# Antibody substitutions at a helical site on SlyX

A lone histidine sits among the leucines, lysines and glutamates of this helical site on SlyX, from an unclassified Pseudomonas. The binder is an antibody Fv, with VH and VL each numbered sequentially; residues without a chain label belong to the target. All structures and binding outcomes here come from computation rather than experiment.

Target: MNTPAAVATPAELSAADQQRVIDELDRLLADIAHLLQRFEDYGLQAQLKDDYLALHELQAKALLQRQAHALPAAPAQQKLSIGPYQ

Starting design and first lead: VH: QVQLVQSGAEVKKPGSSVKVSCKASGGIFKNDVFSWVRQAPGQGLEWMGGIIVSPGVANYAQKFQGRVTITADESTSTAYMELSSLRSEDTAVYYCARLVREKLALPFWGQGTLVTVSS VL: DIQMTQSPSSLSASVGDRVTITCRASQSVIKFLNWYQQKPGKAPKLLIYAASNLQSGVPSRFSGSGSGTDFTLTISSLQPEDFATYYCQQASISRQTFGQGTKVEIK

Predicted complex (target, then binder):
């Protein structure tokens, strides 16, 4: 039995699935931006400070997670840990 | 290029207050999040608090709640940290640092401001 | 509040040694954990963000790993310029916690 094909770890996704996650994160980020703007337009950030900070926290985490799913741009065959001839 | 330039060293008496400034250049100040971190001589890094510049929402470490005030002035691109009721154990280097949201990390630091509290 | 505990508090090593520093969070931080290097008289320098991402300009001998509560910073081949104190930091917008630091000294 050959070395099993690199069974994707739970965090490994196909390029198409990576893009689907990015698209969902972009929708989430848009909703967060809208909510943050509403807080600021109505001056609620002091009255609802914990909620406002939680939205900023979620925004930062979603941005970082989005970056983790983005693939390098062309010439994109940079050092993938699993190159075709490795 | 992001730079953070802090105000100069200060010598203070116990019971007084100190206000340290952090002038930022590079980037868009109103979108920034700043942290204030201090370090007593021979000791580790201690987070004091931070501010989301626009619209000026600050949050503080429990240890400093009630003694620290963190503010920002968008017109001068300057963040401030004021520590009141100073004691000798407040002798430390005080740093400002700018958070990059896409890293959730502090890659940009000021040069530090030594505050000496002597009785 | 999340507490960050580093191990060891200090170590002595020779140039060329592999150095490993650990950080334990009192509760899960998922992958939101950063590493900093600080030399005497200087501001801290970001090395690793989000557990394992190398900051721009940081030599590739530095690497980070871990998730949840247990994290590791590794220097694969210690260099003379790596004598410093290293800090882990729980990554957050609203609250941030540093470990107590690990001082790395040359034998």
């Amino acid at each position: 039995m050959n070395t099993p094909a690199a069974v994707a770890t739970p965090a490994e996704l196909s390029a198409a699935d990576q893009q689907r996650v990015i698209d969902e994160l972009d929708r989430l980020l848009a909703d967060i931006a809208h909510l943050l703007q509403r807080f600021e337009d109505y001056g609620l950030q002091a009255q609802l400070k914990d909620d406002y900070l939680a939205l900023h926290e979620l925004q930062a985490k979603a941005l970082l997670q989005r970056q983790a799913h983005a693939l390098p741009a062309a010439p994109a065959q940079q050092k993938l840990s699993i190159g075709p001839y490795q | 290029q992001v730079q953070l330039v802090q105000s100069g060293a200060e010598v203070k008496k116990p019971g007084s207050s100190v206000k340290v400034s952090c002038k930022a250049s590079g980037g868009i100040f109103k979108n920034d999040v700043f942290s204030w971190v201090r370090q007593a001589p021979g000791q580790g890094l201690e987070w004091m608090g931070g501010i989301i510049v626009s619209p000026g929402v600050a949050n503080y470490a429990q240890k400093f709640q009630g003694r620290v005030t963190i503010t920002a002035d968008e017109s001068t691109s300057t963040a401030y940290m004021e520590l009141s009721s100073l004691r000798s154990e407040d002798t430390a280097v005080y740093y400002c640092a700018r958070l990059v949201r896409e890293k959730l990390a502090l890659p940009f630091w000021g040069q530090g401001t030594l505050v000496t509290v002597s009785s | 509040d999340i507490q960050m505990t580093q191990s060891p508090s200090s170590l002595s090593a020779s140039v060329g040694d592999r150095v490993t520093i650990t950080c334990r969070a009192s509760q899960s931080v998922i992958k939101f954990l950063n590493w900093y290097q600080q030399k005497p008289g200087k501001a801290p320098k970001l090395l690793i963000y989000a557990a394992s991402n190398l900051q721009s300009g940081v030599p590739s001998r530095f690497s980070g790993s871990g998730s949840g509560t247990d994290f590791t910073l590794t220097i694969s081949s210690l260099q003379p310029e790596d004598f410093a104190t290293y800090y882990c930091q729980q990554a957050s917008i609203s609250r941030q916690t540093f470990g107590q630091g690990t001082k790395v000294e040359i034998k």

## VH Asn31→Tyr and VH Ala58→Thr

VH Asn31→Tyr with VH Ala58→Thr gives a large predicted loss. VH Asn31 has no stable contact, whereas the VH Ala58 backbone hydrogen-bonds to Lys49. Branched threonine might disturb that backbone, but the candidate cannot be placed reliably on the target.

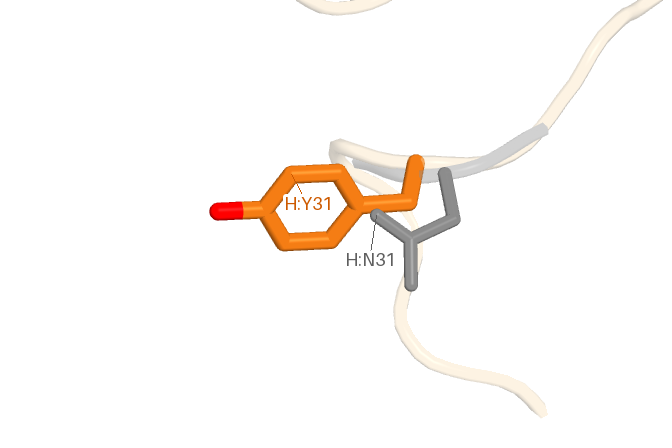
VH Asn31→Tyr is overlaid on the lead's pose, with the old side chain gray, the new one orange and no target residue (blue elsewhere) near enough to draw. The close-ups each come from a single predicted structure, whose polar contacts are dashed; the text counts only contacts that most of the models share.

## VH Arg101→Leu and VL Asn53→Thr

Combining VH Arg101→Leu and VL Asn53→Thr is expected to reduce affinity sharply, leaving no dependable pose. Leucine cannot reproduce the arginine's hydrogen bonds to His56 and Gln59. This is the likelier cause, since VL Asn53 makes no lasting contact.

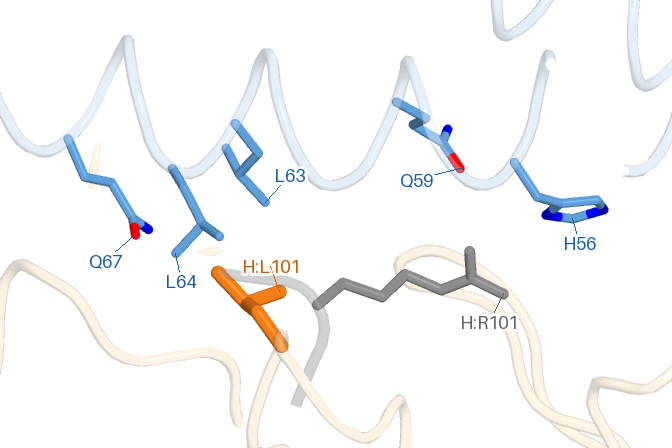
VH Arg101→Leu is shown with His56, Gln59 and Leu63.

## VH Ile52→Ser and VL Ser94→Arg

With VH Ile52→Ser and VL Ser94→Arg, computed binding goes down steeply, and placement becomes uncertain. Serine offers less surface than isoleucine to cover His56. Arginine may crowd the spot where VL Ser94 touches Leu53 and bonds to Glu57 through its backbone.

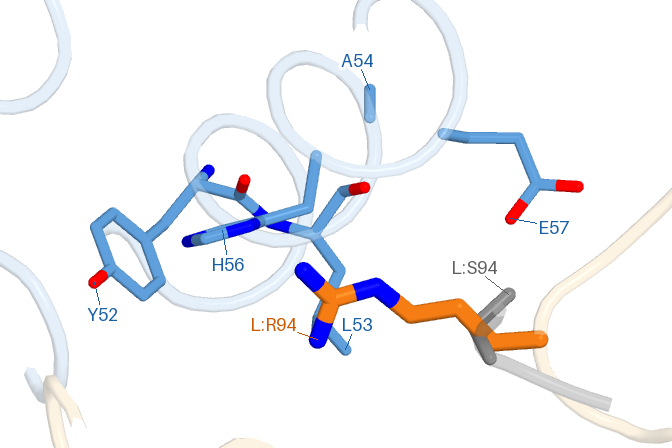
VL Ser94→Arg is overlaid on the lead's pose near Leu53 and Glu57.

## VH Pro55→Phe and VH Arg101→Pro

For VH Pro55→Phe plus VH Arg101→Pro, the predicted effect is strongly negative, and no credible complex emerges. Phenylalanine may not fit where compact VH Pro55 meets Glu40, Gln45 and Tyr52. The new proline in CDR-H3 also lacks arginine's hydrogen-bond donors.

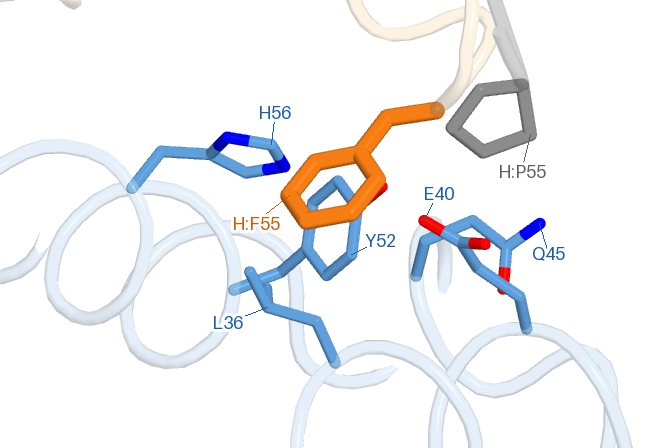
VH Pro55→Phe is overlaid on the lead's pose near Glu40, Gln45 and Tyr52.

## VH Pro55→Thr and VL Phe32→Tyr

VH Pro55→Thr and VL Phe32→Tyr bring a large predicted loss, with the binding mode unresolved. Threonine gives up the ring that probably braces CDR-H2, while tyrosine merely adds a hydroxyl to the ring lying against Lys61 and Leu64.

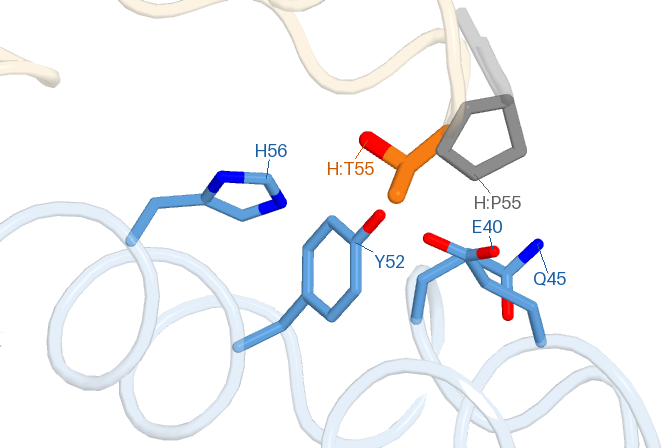
VH Pro55→Thr is overlaid on the lead's pose near Glu40, Gln45 and Tyr52.

## VL Phe32→Tyr and VL Gln96→Thr

Pairing VL Phe32→Tyr with VL Gln96→Thr is expected to enhance affinity, and the candidate becomes the current lead. Tyrosine keeps the Lys61 and Leu64 contacts, while neither residue at VL 96 steadily touches the target. VH Leu104 gains contact with Lys61, but hydrogen bonds from VL Tyr49 to Gln67 and the VL Ser94 backbone to Glu57 disappear.

These contacts do not clearly explain the gain. The tolerated tyrosine does suggest that VH Pro55→Thr harmed the previous candidate.

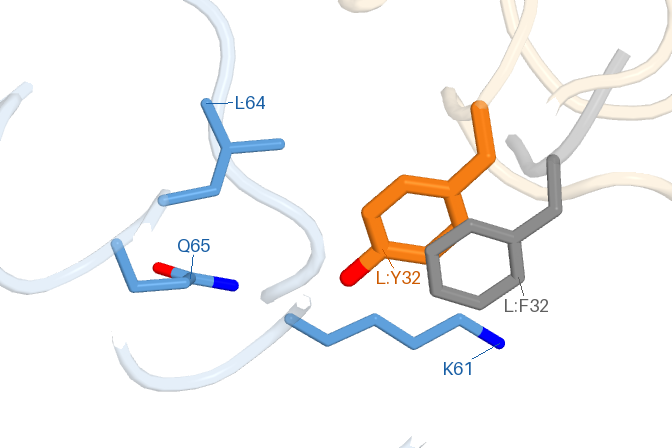
VL Phe32→Tyr is shown with Lys61, Leu64 and Gln65.

## VH Val57→Ser and VH Lys103→Phe

Computed binding goes down markedly with VH Val57→Ser and VH Lys103→Phe, and no pose is convincing. VH Val57 nestles among Gln45, Lys49, Tyr52 and Leu53, where small, polar serine probably fills the space poorly. VH Lys103 only grazes Leu64, though an aromatic replacement could reshape its loop.

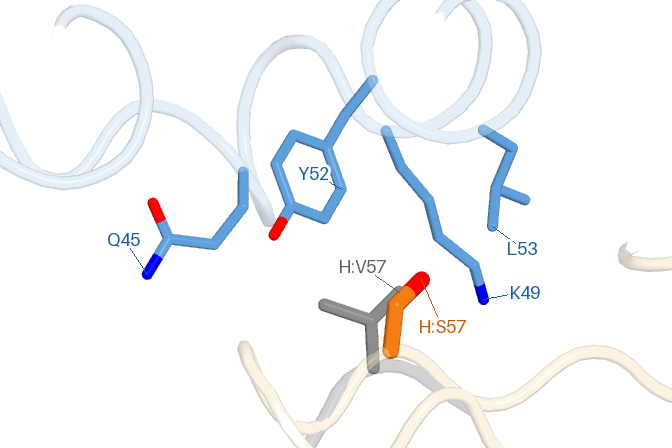
VH Val57→Ser is overlaid on the lead's pose near Gln45, Lys49, Tyr52 and Leu53.

## VH Glu102→Arg and VH Leu104→Trp

The predicted effect of VH Glu102→Arg with VH Leu104→Trp is heavily negative, leaving the complex ill-defined. The first reverses a charge beside Leu63 and Gln67, and the second adds bulk against Lys61. Either could dislodge CDR-H3.

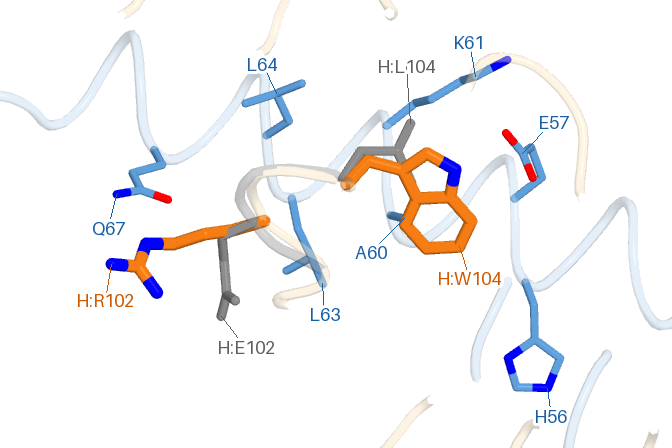
VH Glu102→Arg and VH Leu104→Trp are overlaid on the lead's pose near Lys61, Leu63 and Gln67.

## VH Ile52→Val and VH Arg101→Leu

Together, VH Ile52→Val and VH Arg101→Leu are expected to reduce affinity greatly, with no reliable placement. Both alter partners of His56: valine trims the nonpolar cover, and leucine removes hydrogen bonding to it and to Gln59.

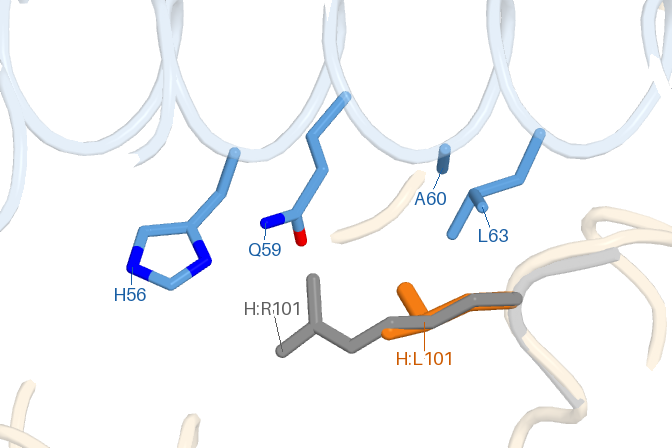
VH Arg101→Leu is overlaid on the lead's pose near His56, Gln59 and Ala60.

## VH Val57→Ile and VL Tyr32→Phe

VH Val57→Ile alongside VL Tyr32→Phe produces a large predicted loss and an unsettled pose. Phenylalanine reaches Lys61 and Leu64 in the starting design, so isoleucine's extra carbon near Tyr52 and Leu53 is suspect. The missing hydroxyl may also matter.

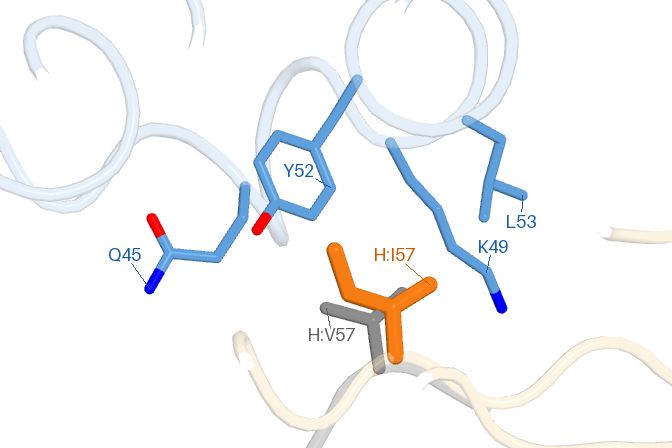
VH Val57→Ile is overlaid on the lead's pose near Lys49, Tyr52 and Leu53.

## VH Asn31→Tyr and VL Val29→Ile

With VH Asn31→Tyr and VL Val29→Ile, computed binding goes up, and both substitutions enter the current lead. The asparagine, by now touching His56, gives way to a ring that spans Leu36, Glu40 and His56 and hydrogen-bonds to Glu40. VH Lys30 gains a hydrogen bond to Gln37 and VL Tyr49 recovers its bond to Gln67, while VH Arg101 loses contact with Ala60.

Tyrosine's reach plausibly helps, but VL 29, without steady contact before or after, could contribute indirectly. The result casts suspicion on VH Ala58→Thr in the first candidate, although the backgrounds differ.

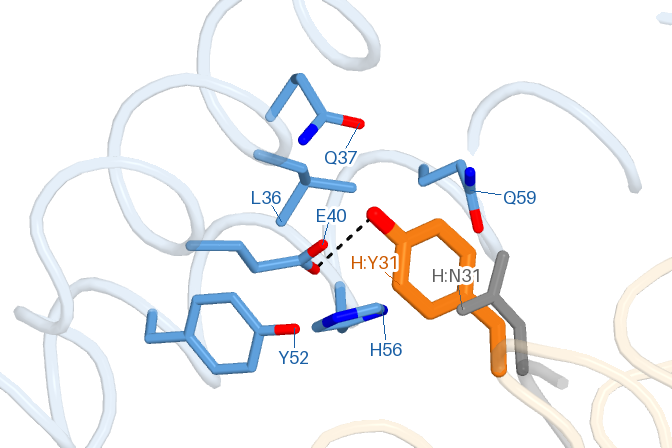
VH Asn31→Tyr is shown with Leu36, Gln37, Glu40 and His56.

## VH Arg101→Ser and VL Ser52→Arg

For VH Arg101→Ser with VL Ser52→Arg, the predicted loss is large, and docking is inconclusive. Serine is polar but probably too short to bond to His56 and Gln59 or reach Leu63. The added arginine replaces a residue with no stable target contact.

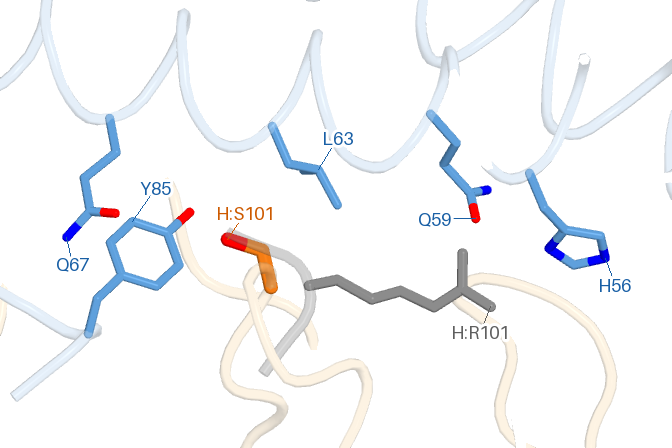
VH Arg101→Ser is shown with His56, Gln59 and Leu63.

## VH Arg101→Met and VL Tyr32→Phe

VH Arg101→Met plus VL Tyr32→Phe has a strongly negative predicted effect, yielding no trustworthy pose. Methionine keeps much of arginine's length without its donors, suggesting that length alone is insufficient. The hydroxyl removed near Lys61 confounds that inference.

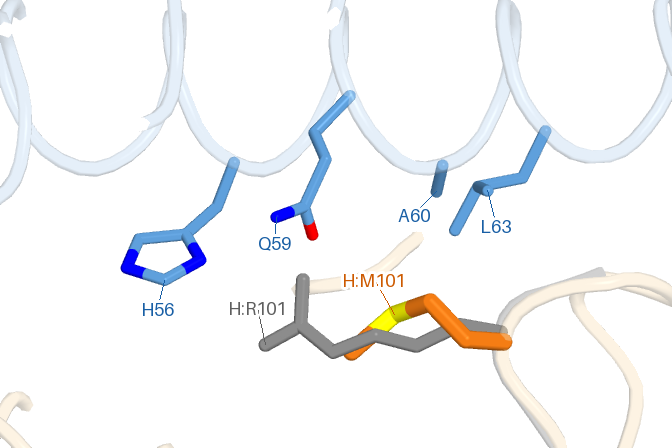
VH Arg101→Met is overlaid on the lead's pose near His56, Gln59 and Leu63.

## VH Tyr31→Lys and VL Ser92→Asn

VH Tyr31→Lys and VL Ser92→Asn are expected to reduce affinity. In a shifted pose, lysine forms a salt bridge with Glu40 and touches Tyr85, but lacks the ring's Leu36 and His56 contacts. Asparagine rests against Glu57 without serine's hydrogen bond. The VH Lys30 bond to Gln37 and the VL Ile93 backbone bond to Glu57 also vanish, while VH Arg101 regains Ala60. The salt bridge apparently cannot offset these losses.

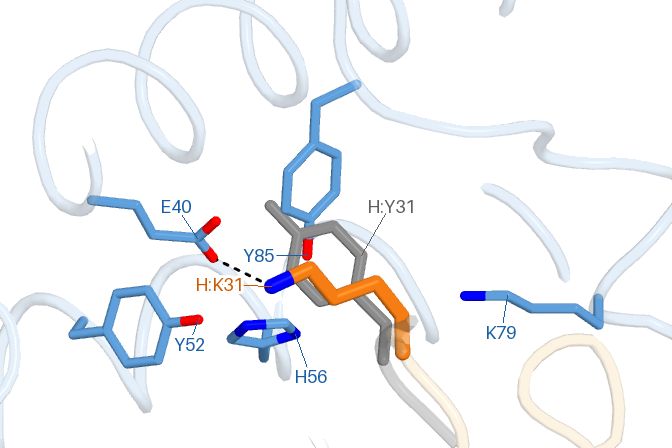
VH Tyr31→Lys is shown near Glu40, His56 and Tyr85, with the old binder laid onto the new pose.

## VH Arg101→Leu and VL Tyr32→Phe

Under VH Arg101→Leu and VL Tyr32→Phe, computed binding goes down substantially, and the Fv adopts a different pose. Leucine leaves His56 and Gln59 and only brushes a patch including Leu28, Ile32 and Leu55. Phenylalanine trades Lys61 and Leu64 for Phe39, Leu44 and Leu48. Losing polar groups may weaken the preference for the original site.

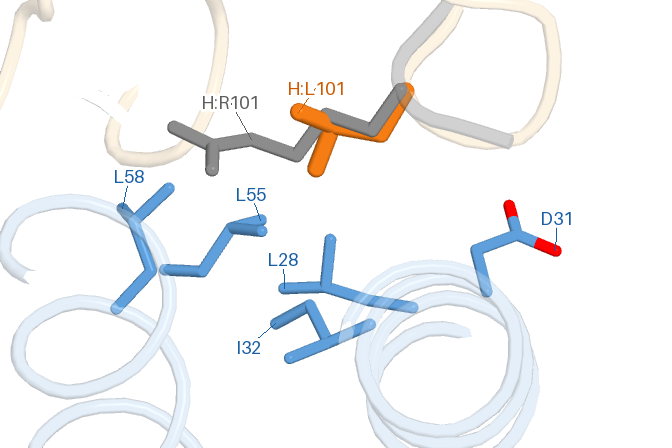
VH Arg101→Leu is shown near Leu28, Ile32 and Leu55, with the old binder laid onto the new pose.

## Final design and what the target favors

The best design carries VH Asn31→Tyr, VL Val29→Ile, VL Phe32→Tyr and VL Gln96→Thr. It shows a large predicted gain over the start, with a confidently modelled interface.

Final design: VH: QVQLVQSGAEVKKPGSSVKVSCKASGGIFKYDVFSWVRQAPGQGLEWMGGIIVSPGVANYAQKFQGRVTITADESTSTAYMELSSLRSEDTAVYYCARLVREKLALPFWGQGTLVTVSS VL: DIQMTQSPSSLSASVGDRVTITCRASQSIIKYLNWYQQKPGKAPKLLIYAASNLQSGVPSRFSGSGSGTDFTLTISSLQPEDFATYYCQQASISRTTFGQGTKVEIK

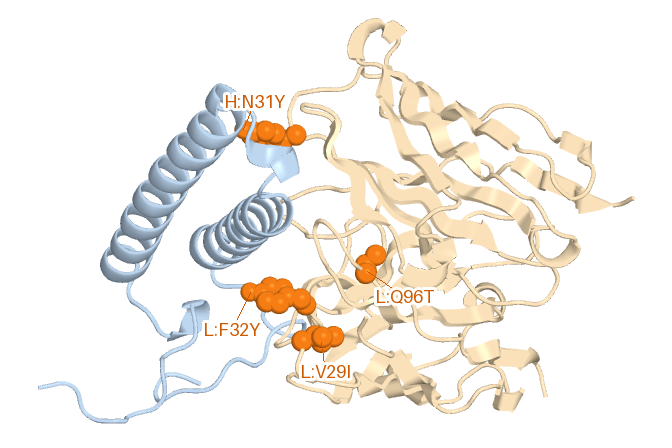
The final complex shows the target in pale blue, the binder in pale orange and the substituted side chains as orange spheres.

Because substitutions come in pairs, individual preferences remain inferences. The predictions favor surrounding His56 with a long hydrogen-bond donor at VH Arg101, nonpolar VH Ile52 and VL Ile93, and aromatic VH Tyr31, which joins VH Lys30 in engaging Glu40. Compact VH Pro55 and VH Val57 suit the surface around Tyr52. VL Tyr32 covers Lys61 and Leu64, and small VL Ser92 bonds to Glu57.

The predictions disfavor replacing VH Arg101, as every candidate lacking it fares much worse. They also argue against resizing the CDR-H2 contact residues, adding bulk at VH 104 or VL 94, and trading the VH 31 ring for a charge.